User: The target is a DUF4164 family protein from an unclassified Variovorax: MTQTSTAGSEDATPLEEALAKNVDATEEVRRTADELAIVRAVLDKVPDGAPPEDIELAAERAEELEGGLSSAAEKLDEVNDTLAEELKARGTTNG

The starting binder is an antibody Fv: VH: QVHLQQSGAELMKPGASVKISCKATGYTLSYTIIEWVKQRPGHGLEWLGEIIPAVDKTHYNEKFKGKATFTTDTSSNTAYMQLSSLTSEDSAVYYCSRTHFNGRVYYWGQGTSVTVSS VL: DIVMTQATPSIPVTPGESVSISCRSNKSLKGLFGPIFLYWFLQRPGQSPRLLIFRVSDRASGVPDRFSGSGSGTAFTLRISRVEAADVGIYFCLQSTLGSSTFGAGTKLELK

In silico complex, binder last:
Amino acid sequence: MTQTSTAGSEDATPLEEALAKNVDATEEVRRTADELAIVRAVLDKVPDGAPPEDIELAAERAEELEGGLSSAAEKLDEVNDTLAEELKARGTTNG
Amino acid sequence: QVHLQQSGAELMKPGASVKISCKATGYTLSYTIIEWVKQRPGHGLEWLGEIIPAVDKTHYNEKFKGKATFTTDTSSNTAYMQLSSLTSEDSAVYYCSRTHFNGRVYYWGQGTSVTVSS
Amino acid sequence: DIVMTQATPSIPVTPGESVSISCRSNKSLKGLFGPIFLYWFLQRPGQSPRLLIFRVSDRASGVPDRFSGSGSGTAFTLRISRVEAADVGIYFCLQSTLGSSTFGAGTKLELK
Repeated sequence: MTQTSTAGSEDATPLEEALAKNVDATEEVRRTADELAIVRAVLDKVPDGAPPEDIELAAERAEELEGGLSSAAEKLDEVNDTLAEELKARGTTNG
Repeated sequence: QVHLQQSGAELMKPGASVKISCKATGYTLSYTIIEWVKQRPGHGLEWLGEIIPAVDKTHYNEKFKGKATFTTDTSSNTAYMQLSSLTSEDSAVYYCSRTHFNGRVYYWGQGTSVTVSS
Repeated sequence: DIVMTQATPSIPVTPGESVSISCRSNKSLKGLFGPIFLYWFLQRPGQSPRLLIFRVSDRASGVPDRFSGSGSGTAFTLRISRVEAADVGIYFCLQSTLGSSTFGAGTKLELK
């Protein structure tokens, strides 16, 4: 047996895990931006007499979306840490 | 009282196009998400996509991109769906539905039957 | 893509029985933060679907308390206690995300 690796039987590499987290965070940020635009559209109608229930629901959704952005930021921090470690590791092997 | 009134049944020939209307009363389309759903006998319900007038966005189920087109006319409080290049696979009942962005309500129109015959 | 599976296409019942209808997703429905937009609908013959349950477990207005929803992650259940003849029809689950929504194939509840 001269193969040095086996497909499908090992955990993802640090770079593969970082990429997956980055994709997840990007999707979360994009979805959040789309939903905040709806929240803003509802709140822009307050002077026009938007129903109080719609205003309350928009405020609740805004709070939930803020939490989603915090989650995305945490994922991106983990990605940044992984990339920094990989760059450091590659610099030491080339050194 | 929210109500979605859809246009009547359509008998169509293959290759034609059809436009289905969905008129809302009791609530303005500007604050809502309008979804379109297909139901064929034996195939259950298929989500075709949605239109969000407040932000001028439309999302299509990838399976139906190029088949269905969604528009709205806010002055008449009416949403529309056009189906193009009709085939027998497009024979179905089509629903419009209205949802709230906070996920607490889901209203349905009465359905519009489209029959495509050769 | 999220796929919703209702593994049981039909459940025969006798009035007065209790029944559970299952709906499973291929991916966890835990989103960013906040509620899971998981719905249950009943469609009686010749009628539009009617909302029964929203946000996994909340009953829609006018829905009797013998209908209840539960679940989390990938597994969701609609429970109907003391089934009545008027409860016959097809039950659909729906997961909804802005820009992408997916129905289950449905579970028909029918009298024995």

Where does it sit?

Reply: On a largely helical site, with a hydrophobic patch around I38, V42 and L57 bordered by charged residues. The structures and every gain or loss in binding are computed, with no measurement to confirm them. Numbering is sequential along each chain, not an antibody scheme. Binder residues are marked heavy-chain or light-chain; unmarked ones are the target's.

User: Heavy-chain A54V replaces an alanine grazing A41, and light-chain G31R a glycine with no lasting contact. Is this candidate a better binder than the start?

Reply: Yes, it is predicted to be far better, and both changes carry forward. The valine rests against A37 and I38, while the arginine forms salt bridges with E28 and E35, despite nearby R61. Added hydrophobic surface and charge pairing may both contribute.

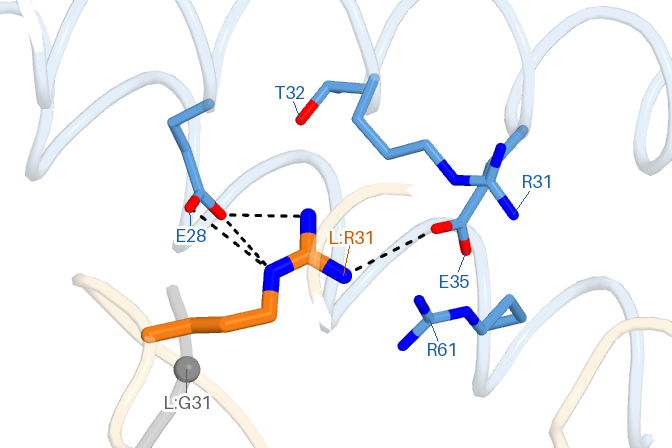
Light-chain G31R near target E28, E35 and R61, with the old side chain gray, the new one orange and target residues blue. These views use one predicted model apiece and draw its polar contacts as dashes; the text counts only contacts that most of the models share.

User: Heavy-chain N102L changes a contact with L57 and R61, and light-chain L98G one with target E27, E28 and R31. Better binder or worse?

Reply: A far worse one, as modelled. The new leucine keeps the asparagine's partners, but the glycine only brushes target R31. Lost light-chain packing is a plausible cause, though neither change is tested alone.

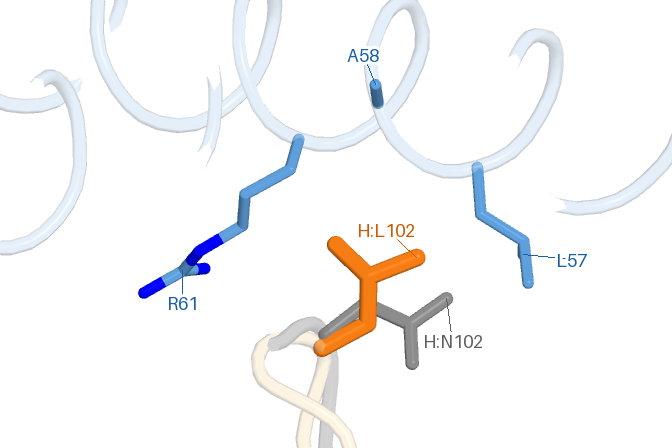
Heavy-chain N102L beside target L57, A58 and R61.

User: Heavy-chain K57R alters a salt bridge to D34. Light-chain F33L, R55Y and L98M alter, respectively, packing around G68, a salt bridge to E64 and packing around E28. Do they improve binding?

Reply: No, predicted binding is much worse. The D34 bridge survives, the leucine touches only G67, the methionine only E28, and the tyrosine hardly reaches E64. Light-chain R31 also loses its E28 bridge, suggesting a generally weakened light-chain grip.

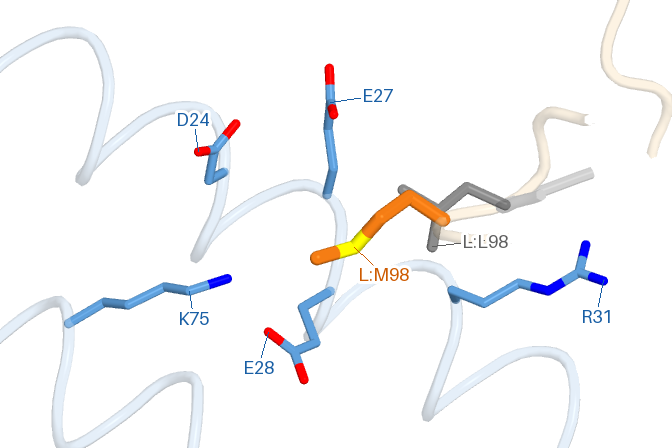
Light-chain L98M near target E27, E28 and R31.

User: Heavy-chain S30V replaces a serine that skims A41. Is this candidate worse than the best design so far?

Reply: No, it is predicted to bind better, and the change stays. The valine has no steady contact, so the benefit may be indirect: nearby, heavy-chain Y27 gains a hydrogen bond to D54, and heavy-chain Y31 trades A41 for A50.

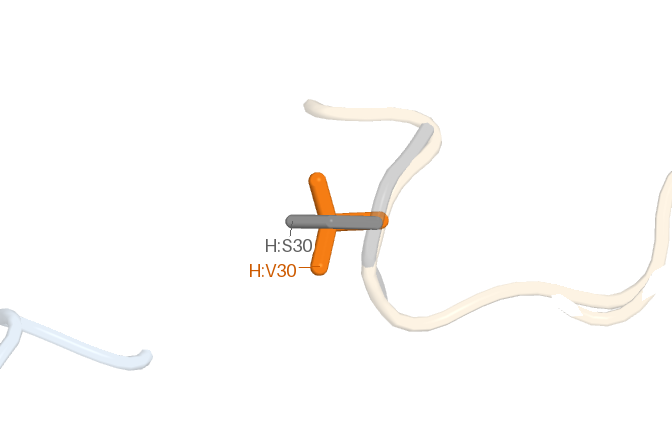
Heavy-chain S30V, with no target residue close enough to draw.

User: Light-chain F33N, P35L and R55K change three residues touching E64, and light-chain L98I one against D34, E35 and I38. Is that bad news for binding?

Reply: Yes, computed binding suffers. The first three still reach E64, the lysine keeping the salt bridge, but the isoleucine retains only E35. Losing the I38 contact or the aromatic ring could explain the drop.

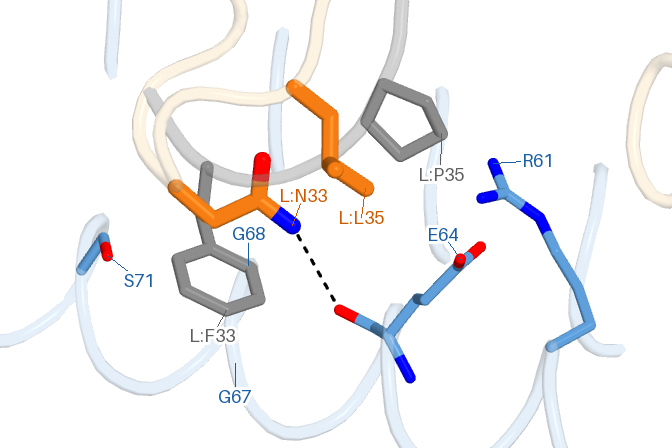
Light-chain F33N and P35L near target E64, G67 and G68.

User: Heavy-chain Y27A, Y31F and N102L alter a hydrogen bond to D54, packing around K45 and packing against L57. Light-chain L32E replaces a leucine among D24, E28, S71, A72 and K75. Is this version a better binder?

Reply: No, it is predicted to be far poorer. No reliable pose emerges, so contacts cannot explain it, though glutamate beside acidic D24 and E28 might be repelled.

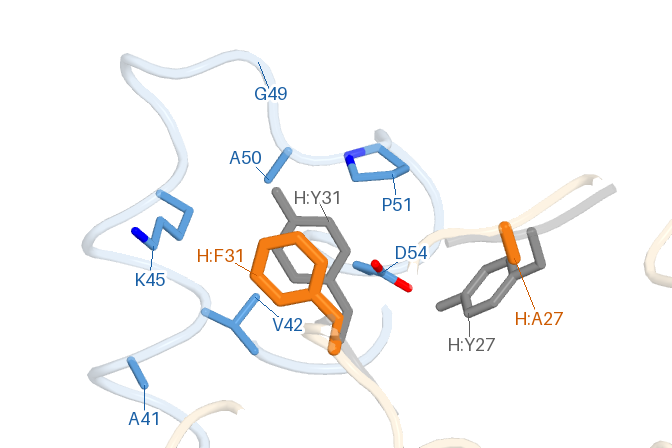
Heavy-chain Y31F and Y27A with target K45, A50, P51 and D54.

User: Light-chain L32Y changes that same leucine, and light-chain R55Q the arginine paired with E64. Does the binder become better or worse?

Reply: Far worse, by prediction. The tyrosine lies farther along the target, against E17, A20 and K21, and the glutamine finds no stable partner. The ring may not fit the leucine's niche, and the lost salt bridge may add to the cost.

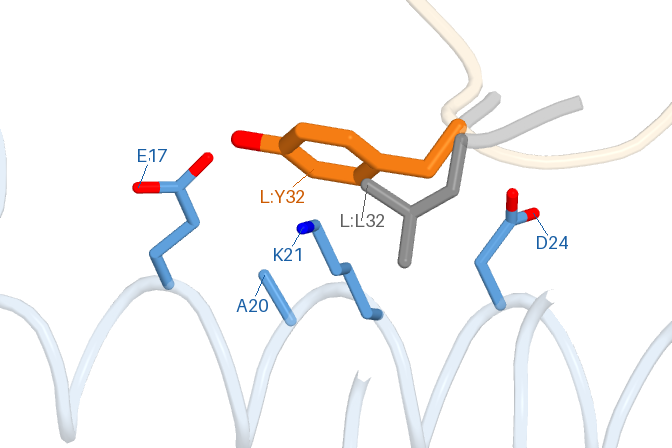
Light-chain L32Y with target E17, A20, K21 and D24.

User: Heavy-chain Y27K replaces a partner of D54, and heavy-chain F101M a ring against I38, V39, V42, A58 and R61. Light-chain L32H and P35R alter contacts around E28 and E64. Does binding improve?

Reply: No, it is expected to get much worse. There is no trustworthy pose from which to read new contacts, so the cause stays open.

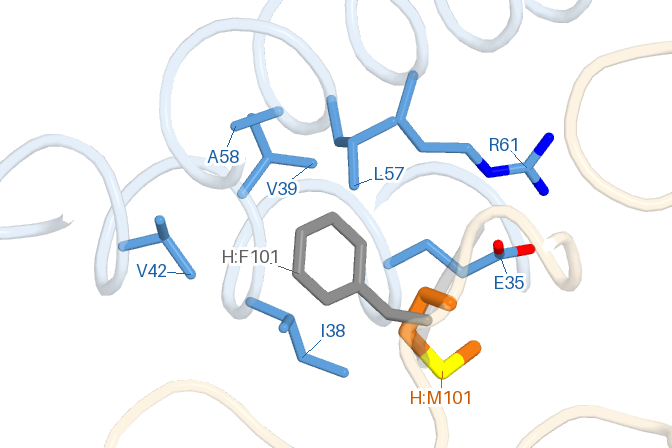
Heavy-chain F101M, overlaid on the earlier pose, with target I38, V39, V42 and R61.

User: Heavy-chain V54F replaces the valine now nestled against A41, V42 and K45. Is this candidate worse at binding?

Reply: Yes, far worse in the prediction. The ring settles on A37 and A41, the pose shifts, and heavy-chain Y31 leaves A50 and P51. Phenylalanine is probably too bulky for the valine's place.

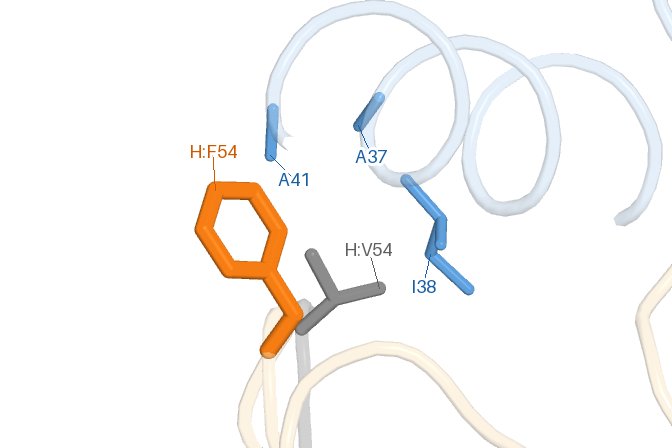
Heavy-chain V54F beside target A37, I38 and A41.

User: Heavy-chain V54A changes that valine too, alongside heavy-chain L29F and V30T and light-chain G34L, at positions without steady contacts. Bad news for binding?

Reply: Yes, predicted binding falls sharply. In a shifted pose, the alanine meets I38, the threonine grazes A41, the phenylalanine stays unengaged, and the leucine lies on target E28 and R31. Trimming the valine may cost packing, but the four effects cannot be separated.

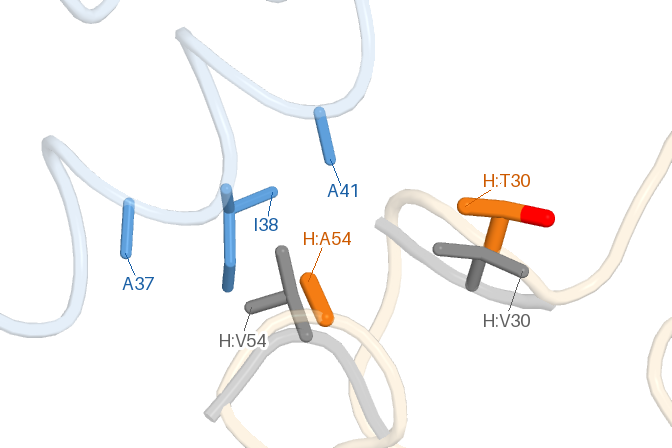
Heavy-chain V54A and V30T near target A37, I38 and A41.

User: Heavy-chain Y27W replaces the tyrosine hydrogen-bonded to D54, and light-chain R31G the arginine bridging E28 and E35. Does this version beat the best design so far?

Reply: No, it is modelled as a much poorer binder. The tryptophan touches D54 without the hydrogen bond, the glycine holds nothing, and the pose moves. Losing the charge pairing is a likely contributor.

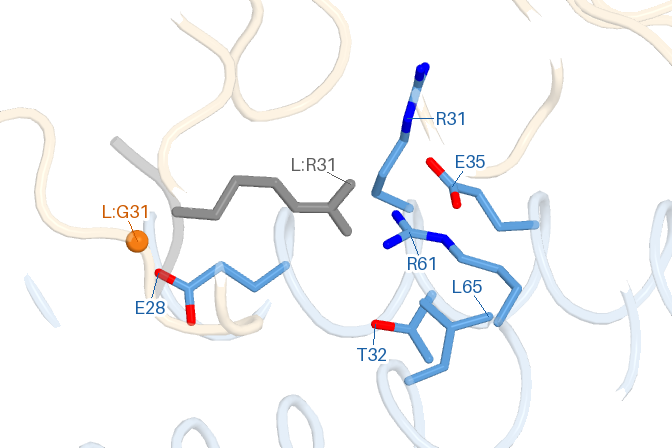
Light-chain R31G near target E28, E35 and R61.

User: Heavy-chain Y31I and V54M change two residues resting on K45. Heavy-chain R104I and light-chain R55K change the salt-bridge partners of E60 and E64. Better or worse?

Reply: A far worse binder is predicted. The candidate has no dependable pose, so the contacts offer no explanation.

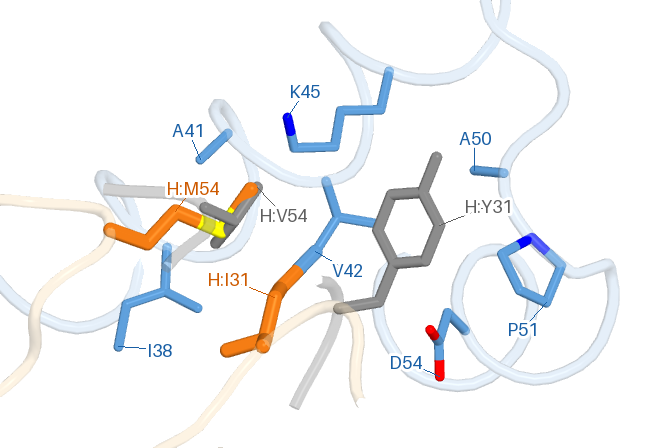
Heavy-chain Y31I and V54M with target A41, V42, K45 and D54.

User: Heavy-chain Y27F, Y31L and H100S alter the D54 hydrogen bond, packing around K45 and P51, and a contact with L57. Light-chain G34L replaces an unengaged glycine. Do they improve binding?

Reply: Yes, predicted binding improves, and all four carry forward. Heavy-chain L31 lies against V46, D54 and I55, and light-chain L34 against E64 and L65. The serine keeps L57. The phenylalanine only skims D54, which now pairs with heavy-chain R98. New hydrophobic packing and that salt bridge may outweigh the lost contacts, though no single change can take the credit.

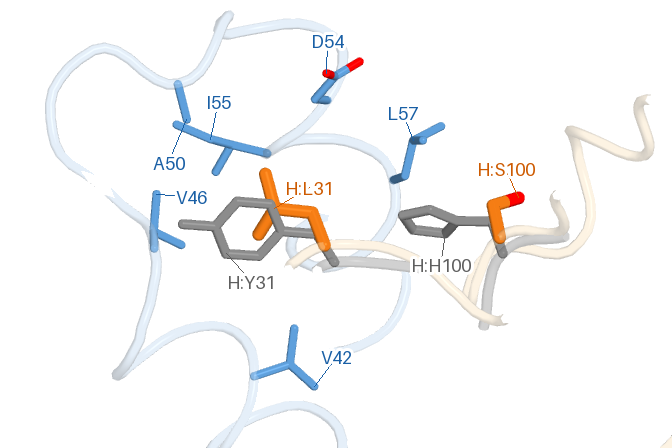
Heavy-chain Y31L and H100S with target V46, D54, I55 and L57.

User: Heavy-chain S100D changes the serine on L57, and light-chain L32G the leucine now on A25 and E28. Is this candidate worse?

Reply: Yes, computed binding is far worse, with no settled pose to show why. Aspartate might be repelled by D54, and glycine leaves no side chain to pack.

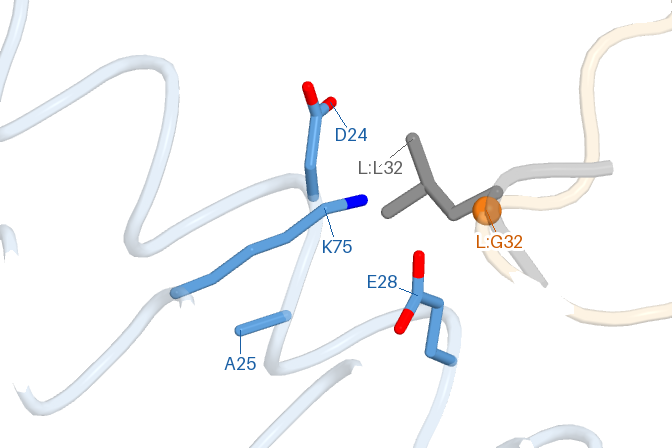
Light-chain L32G near target D24, A25, E28 and K75.

User: Heavy-chain F101G and R104G replace the ring on V39, V42, A58 and R61 and the arginine paired with E60. Light-chain F37Y and T97Q alter a contact with R61 and a faint one with target R31. Is that bad news?

Reply: No, the prediction is about neutral, and the changes are not kept. Heavy-chain G101 makes only glancing contacts, and the other glycine and the glutamine hold nothing. However, the pose shifts, the tyrosine hydrogen-bonds to E64, and the heavy chain gains contacts at E53 and D54, which may compensate.

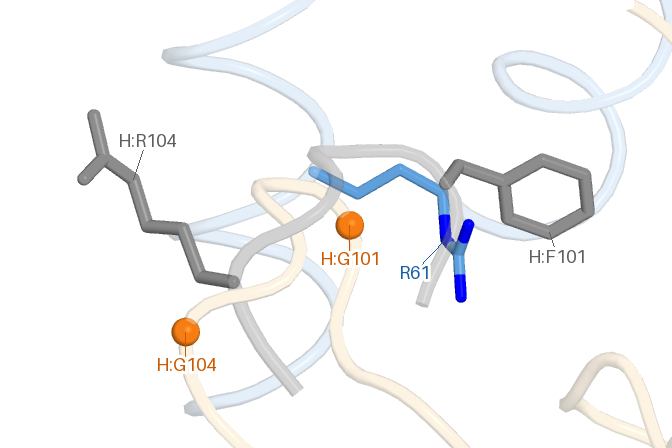
Heavy-chain F101G and R104G with target R61.

User: Heavy-chain V30T changes a valine now touching P47, and heavy-chain L31D the leucine on V46, D54 and I55. Is this a better binder?

Reply: No, a far poorer one is expected. In a shifted pose, the threonine hydrogen-bonds to K45, and the aspartate touches V42 and pairs with K45 but sits near acidic D54. These polar bonds seem a poor trade for hydrophobic packing.

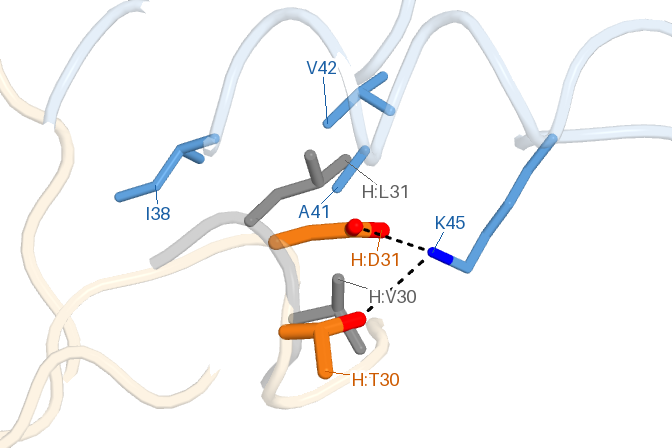
Heavy-chain L31D and V30T near target A41, V42 and K45.

User: Heavy-chain S100F alters the contact with L57, and light-chain L98V one with E35 and I38. Which way does binding go?

Reply: It is predicted to be much worse. The phenylalanine reaches D54 as well as L57, heavy-chain R98 loses its D54 bridge, and the valine keeps only I38. The ring may crowd out that bridge, while the shorter valine covers less surface.

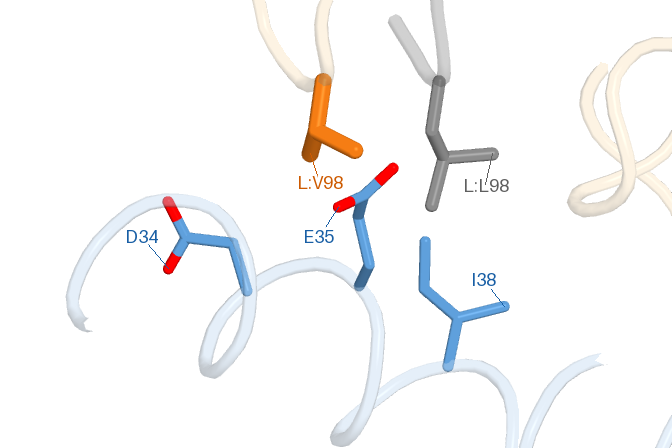
Light-chain L98V beside target D34, E35 and I38.

User: Light-chain S101G replaces a serine with no lasting target contact. Does it improve binding?

Reply: No, it is computed to be roughly neutral and is not kept. The glycine is equally unengaged, which probably explains why little changes.

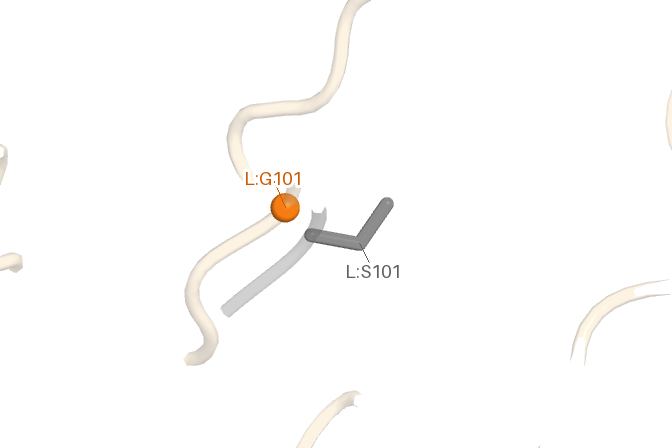
Light-chain S101G, with no target residue near enough to draw.

User: Which design is best overall?

Reply: The one with heavy-chain Y27F, S30V, Y31L, A54V and H100S, plus light-chain G31R and G34L. It is predicted to bind far better than the start, with a confidently modelled interface: VH: QVHLQQSGAELMKPGASVKISCKATGFTLVLTIIEWVKQRPGHGLEWLGEIIPVVDKTHYNEKFKGKATFTTDTSSNTAYMQLSSLTSEDSAVYYCSRTSFNGRVYYWGQGTSVTVSS VL: DIVMTQATPSIPVTPGESVSISCRSNKSLKRLFLPIFLYWFLQRPGQSPRLLIFRVSDRASGVPDRFSGSGSGTAFTLRISRVEAADVGIYFCLQSTLGSSTFGAGTKLELK

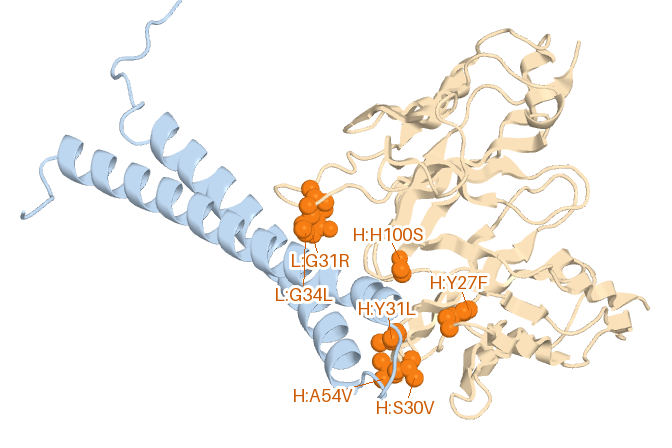
The final complex, with the target pale blue, the binder pale orange and side chains that differ from the start as orange spheres.

User: What does this target want from a binder?

Reply: The predictions favor medium-sized aliphatic side chains on its hydrophobic surfaces: heavy-chain V30, L31 and V54 around V42, V46, P47 and I55, and light-chain L32, L34 and L98 against A25, L65 and I38, respectively. They also favor arginines facing its acids: light-chain R31 at E28, light-chain R55 at E64 and heavy-chain R98 at D54, with small, neutral heavy-chain S100 nearby. Heavy-chain F101 and R104 contact the target too, although a candidate lacking both holds level in another pose.

They disfavor an aromatic ring at heavy-chain 54. Less certainly, because those changes come in groups, they also disfavor bulk at heavy-chain 100, aspartate at heavy-chain 31 or 100, and replacing light-chain R31, L32, R55 or L98.